Researcher: The target is a Mut7-C RNAse domain-containing protein from Desulfosarcina. Its surface mixes greasy side chains with lysines and arginines, so how can a minibinder bury the former without stranding the charges?

The target sequence is MRFAVDASLGKLGRLLRSAGFDTLCQHECRQGRFWDRIEPERVILTRTQAIQRRFSGRSLVFIKNNDPLRQLQQVVTEQGILKEDIHPFSRCIVCNAAIVKVDKRSVWGRVPAYVWHHYPAFNECRCCHRIFWAGSHHDRVCRKFETIFQNEERQSHA

The starting binder is MTREERLRRQMEEINERFYEKYKEPPDFQPAYQEDPDTWVVTFFGFDDDDDFFYEEHELRASER

Folding the sequences together gives this model.
Amino acid sequence: MRFAVDASLGKLGRLLRSAGFDTLCQHECRQGRFWDRIEPERVILTRTQAIQRRFSGRSLVFIKNNDPLRQLQQVVTEQGILKEDIHPFSRCIVCNAAIVKVDKRSVWGRVPAYVWHHYPAFNECRCCHRIFWAGSHHDRVCRKFETIFQNEERQSHA
Amino acid sequence: MTREERLRRQMEEINERFYEKYKEPPDFQPAYQEDPDTWVVTFFGFDDDDDFFYEEHELRASER
Repeated sequence: MRFAVDASLGKLGRLLRSAGFDTLCQHECRQGRFWDRIEPERVILTRTQAIQRRFSGRSLVFIKNNDPLRQLQQVVTEQGILKEDIHPFSRCIVCNAAIVKVDKRSVWGRVPAYVWHHYPAFNECRCCHRIFWAGSHHDRVCRKFETIFQNEERQSHA
Repeated sequence: MTREERLRRQMEEINERFYEKYKEPPDFQPAYQEDPDTWVVTFFGFDDDDDFFYEEHELRASER
């Protein structure tokens, strides 16, 4: 599932990328023709009535909340996103390119030696070829994603 | 001090300055080698206002 976010939803766009979703962000478009090139399969996320009207025949979520985590929760609910659809840290938060796991043996000489010895797993961006590894804070982001799905499962209206 | 130890110390110093500045740890640390002596690391995450931030830092393996 792929997304496009309007200029007011930059934080949501970053969260979607960190969850592994291909997300185009209007605030990154320099030419001002962002909406003219959005593929028909891409889900549109907007707080703007004009965008909502322009794309009335397409998959679109009109974002209600100001809080980025609640915005993500709305998208998860309305698009039927399941926990198995989430692939944390599989996509570059900055450039939106895919990040894939690479064999640790192939990374030797491509990162500092102390990094290679300390970390068990590495990823590579397919576009810029940067090598990524999870720092000491990787688990914090994963727990935030778990909380979103736990809230969906644990909502109790007795 | 070895080249590897020099890189490690620089990374630790950058992580400490980052934490002091943003009060949040980085979520993921992408890096690449620009030349044999220079590594560039990218710190990104969300600040107290949940705004995305992006910083690049050089690590140098040599003393010069």

Modeller: The structures here are computed, so every effect on binding is a prediction too. The starting binder has no reliable placement on the target.

Researcher: How does D27A/A31L/F46Y in the binder change affinity?

Modeller: Probably leaves it unchanged. Removing a loop charge and enlarging side chains in the first and second strands still gives no dependable pose.

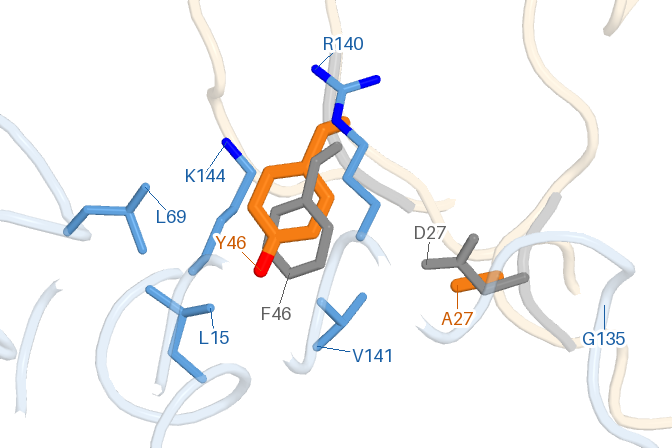
F46Y and D27A near target L15, R140 and V141, with the old binder overlaid on the new pose: old side chains gray, new orange, target residues blue. The close-ups each come from a single predicted structure, whose polar contacts are dashed; the text goes by what most predictions agree on, which may be fewer bonds.

Researcher: Should D27V/P25W/F28K/W39D be avoided?

Modeller: Yes, predicted binding drops. The loop turns greasier and two strand aromatics become charged, but neither version docks convincingly, so contacts cannot explain it.

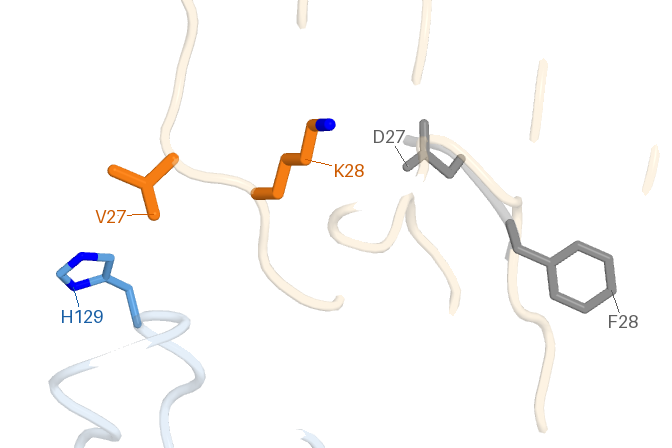
D27V and F28K near target H129, with the old binder overlaid.

Researcher: What's the effect of R8K/D49T/D50E?

Modeller: Neutral, as modelled. These helix, loop and third-strand changes stay polar, and placement remains uncertain.

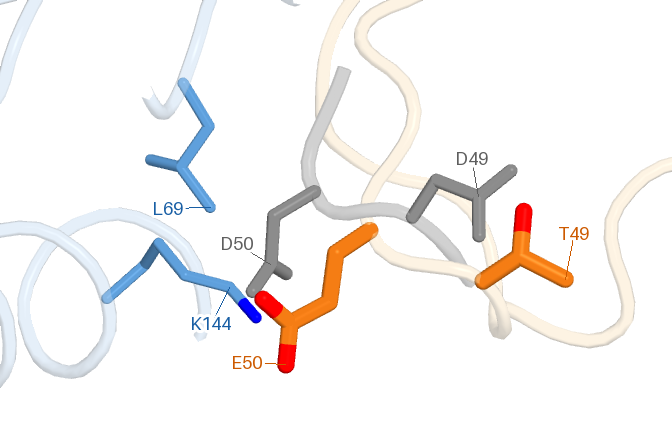
D50E and D49T near target L69 and K144, with the old binder overlaid.

Researcher: Is this binder improved by D27S/F46Y/F52Y/Y54M?

Modeller: It appears not; predicted binding worsens. A loop charge goes and three strand aromatics change, with no trustworthy pose to show why that matters.

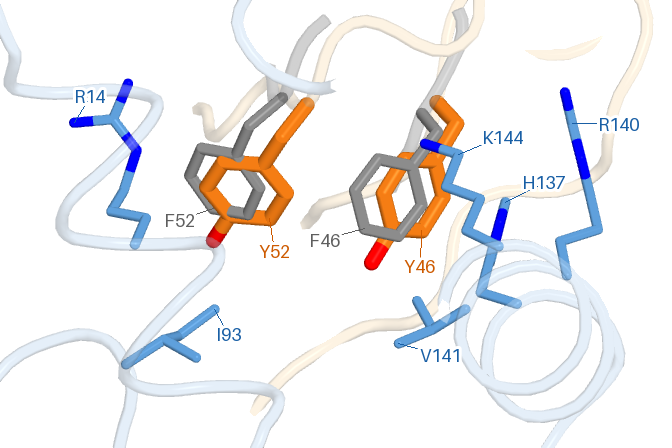
F46Y and F52Y near target R14, I93 and K144, with the old binder overlaid.

Researcher: Evaluate P30S: better binder, worse, or equivalent?

Modeller: Better, by prediction. The binder now settles into place, with S30 in its first strand against target F132. Proline lacks a backbone NH, so replacing it plausibly allows a more regular strand. This becomes the best design so far.

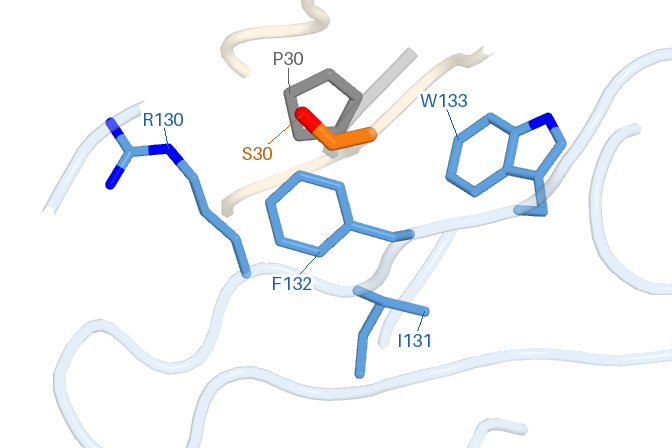
P30S beside target I131, F132 and W133.

Researcher: Would you expect R8H to help engage the target?

Modeller: Yes, it should help, and it is carried forward. Both residues lie against target Y114 from the binder's helix, so the contacts leave the gain unexplained.

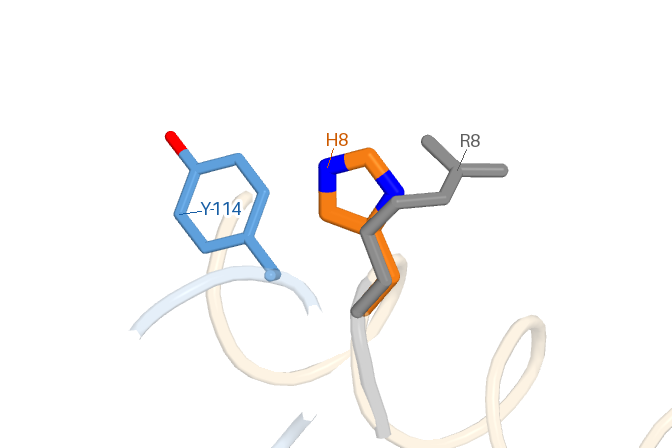
R8H beside target Y114.

Researcher: How does P25N/F46W/D48Q/F52E change affinity?

Modeller: Probably lowers it sharply. Binder F46 lies among target L15, L69, V141 and K144; tryptophan keeps only L15 and V141. E52 forms a salt bridge with target R14 but abandons L15, while both loop substitutions loosen contact around target H137 and R140. Lost nonpolar burial may outweigh the added charge pairing.

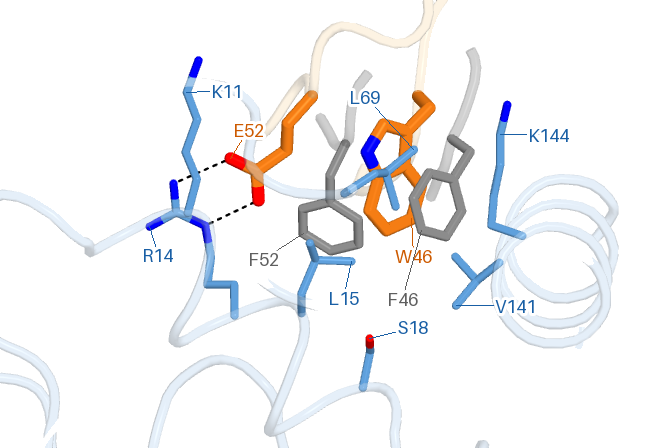
F46W and F52E near target R14, L15 and V141.

Researcher: Should A31W/W39L/F46W/D50Q be avoided?

Modeller: Yes, predicted binding drops steeply. W31 reaches target V111 and P112, but L39, in the second strand, gives up that same patch. W46 loses target L69 and V141, and Q50 forfeits the salt bridge to target K144. No single substitution can be blamed.

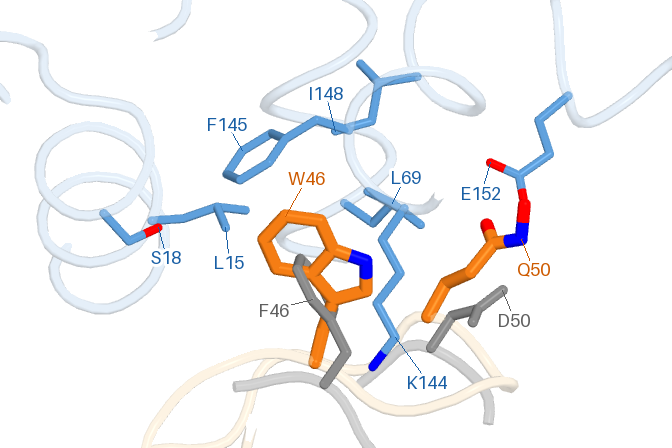
F46W and D50Q near target L15, L69 and K144.

Researcher: What's the effect of A31L alone?

Modeller: Negative, as predicted here. Leucine keeps the backbone hydrogen bond to target I131 and adds V111 and P112. However, binder W39 loses target P112, and binder P25 loses its backbone bond to target R140. Leucine's shape may nudge other contacts out of place.

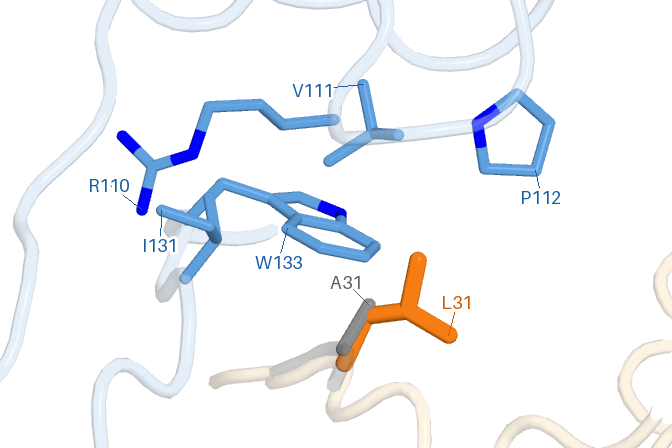
A31L beside target V111, P112 and W133.

Researcher: Is this binder improved by S30V?

Modeller: It appears not; modelled binding is far worse. Valine adds target R130 to F132, but binder F44 leaves F132 and binder Y54 leaves target V94. Valine usually suits strands, so I suspect crowding in a spot that better fits a small side chain.

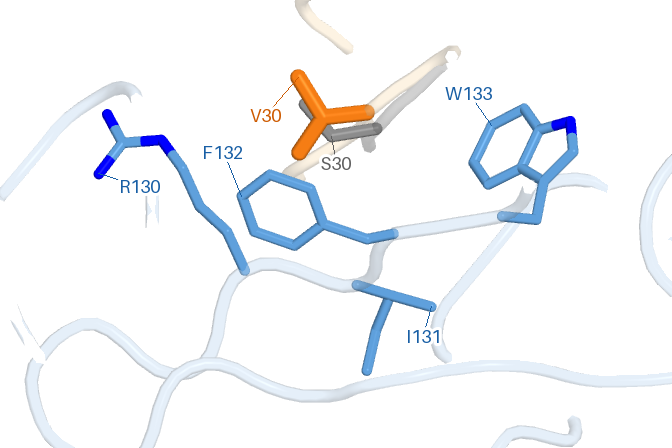
S30V beside target R130 and F132.

Researcher: Evaluate H8F: better, worse, or equivalent?

Modeller: A worse binder, computationally. Phenylalanine still meets target Y114, while binder D27 loses its salt bridge to target R140. The contacts don't explain that distant effect.

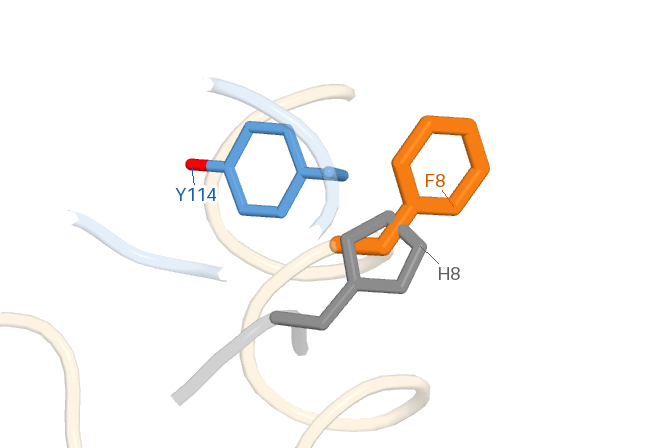
H8F beside target Y114.

Researcher: Would you expect H8N/M11F/A31I to help?

Modeller: Yes, it should help greatly. In the helix, M11 has no consistent partner, whereas F11 lies against target P112, V115 and W133. I31 reaches target V111 and P112 and retains W133, while N8 leaves target Y114 and just grazes P112 and A113. F11 and I31 plausibly form a nonpolar cluster, though neither is isolated, and leucine at 31 made the same contacts without benefit. All three enter the best design so far.

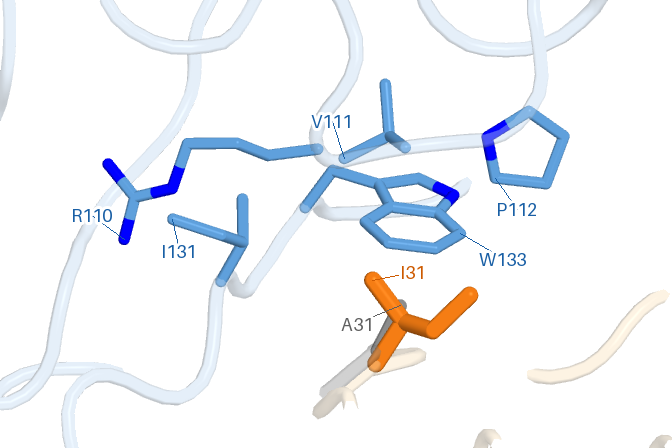
A31I beside target V111, P112 and W133.

Researcher: How does D50G change affinity?

Modeller: Probably leaves it unchanged. Glycine surrenders the salt bridge to target K144, suggesting that the pair contributes little, perhaps because water competes for both charges. D50 stays.

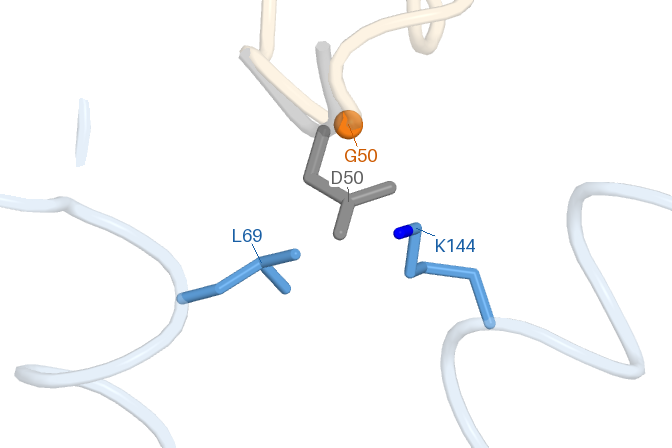
D50G near target L69 and K144.

Researcher: Should Y54F be avoided?

Modeller: Not necessarily; it is predicted to be neutral. Either third-strand ring rests against target R14 and I93, and phenylalanine adds V94. The hydroxyl seems dispensable, but Y54 stays.

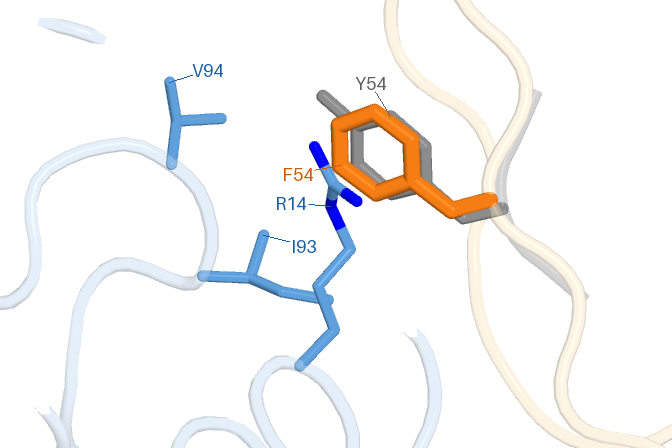
Y54F beside target R14, I93 and V94.

Researcher: What's the effect of F28W?

Modeller: Neutral, in the prediction. First-strand F28 already covers target F89, A134 and V141. Tryptophan adds P88, F145 and a hydrogen bond to H138, so there seems to be room but no reward. F28 is retained.

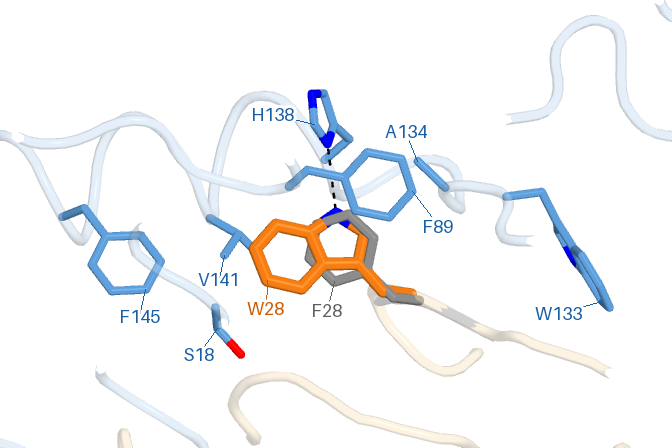
F28W among target F89, A134, H138 and V141.

Researcher: Is this binder improved by E24R/P25A/D27E/D48P?

Modeller: It appears not; predicted binding worsens. Loop residues E24, D27 and D48 all form salt bridges with target R140. E27 preserves its bridge, but P48 cannot, and R24 brings a like charge close. A25 also slips from target H137. Poorer charge matching is a likely contributor.

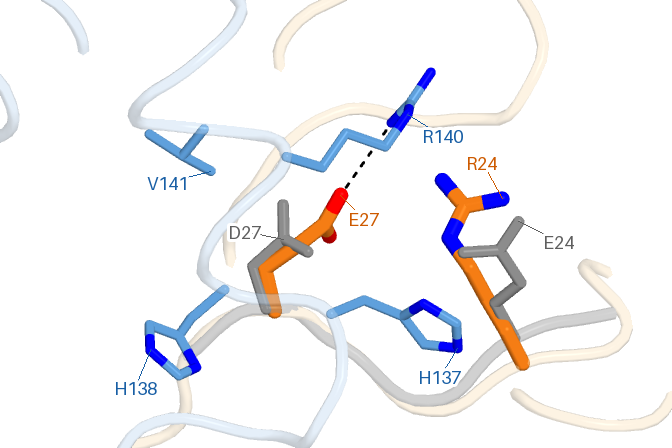
D27E and E24R near target H137 and R140.

Researcher: Evaluate D27H/Q29L/F46N: better, worse, or equivalent?

Modeller: Far worse, as modelled. H27 and L29 keep their backbone bonds to target G135 and W133, but the R140 salt bridge from position 27 goes. Small, polar N46 vacates the patch of target L15, L69, V141 and F145. Either loss could be costly.

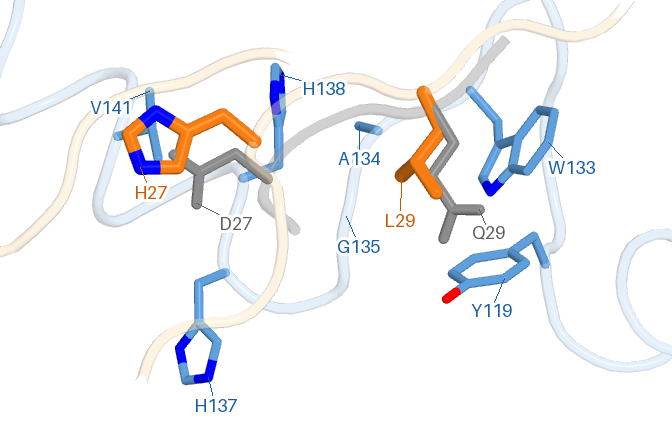
D27H and Q29L near target W133, G135 and V141.

Researcher: Would you expect E24I/Q29A/W39F/D47S to help?

Modeller: Yes, it should help, and all four are kept. I24 gives up a salt bridge to target R140, while second-strand S47 gains a backbone hydrogen bond to it. A29 still pairs with target W133, and F39 leaves target R110. Binder N8 now hydrogen-bonds to the backbone of target A113 and Y114. The binder may sit better overall, but the credit cannot be divided.

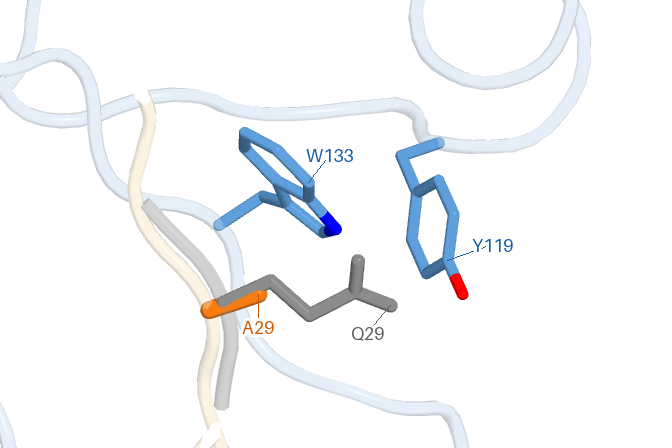
Q29A beside target Y119 and W133.

Researcher: Which candidate is best overall?

Modeller: That last one, which has a confident modelled interface and is predicted to bind far better than the start.

Its sequence is MTREERLNRQFEEINERFYEKYKIPPDFASIYQEDPDTFVVTFFGFSDDDDFFYEEHELRASER

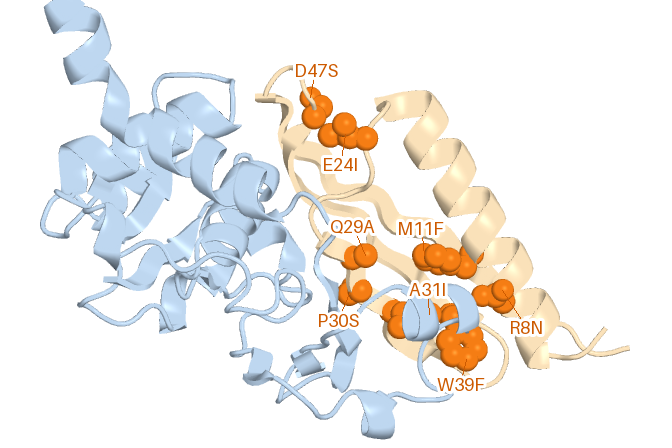
The final complex, target pale blue and binder pale orange, with side chains that differ from the start as orange spheres.

Researcher: What does this target want from a binder?

Modeller: The predictions favor backbone pairing from binder positions 27, 29 and 31 to target G135, W133 and I131, with small serine at 30 rather than proline or valine.

Around that strand, they favor well-fitted nonpolar side chains: F11 with I31 around target P112 and W133, an aromatic at 28 by target F89, F44 on target F132, and F46 among target L15, L69 and V141. Rings at 52 and 54 cover target R14 and I93. At the edges, polar N8 meets the target backbone, and acidic D27 and D48 pair with target R140, whereas the salt bridges from 24 and 50 look expendable.

The predictions argue against phenylalanine at 8 and leucine alone at 31. Less certainly, since these came in groups, they disfavor replacing F46 or putting a positive charge beside target R140. Extra contacts appear to be worth little if they displace existing ones.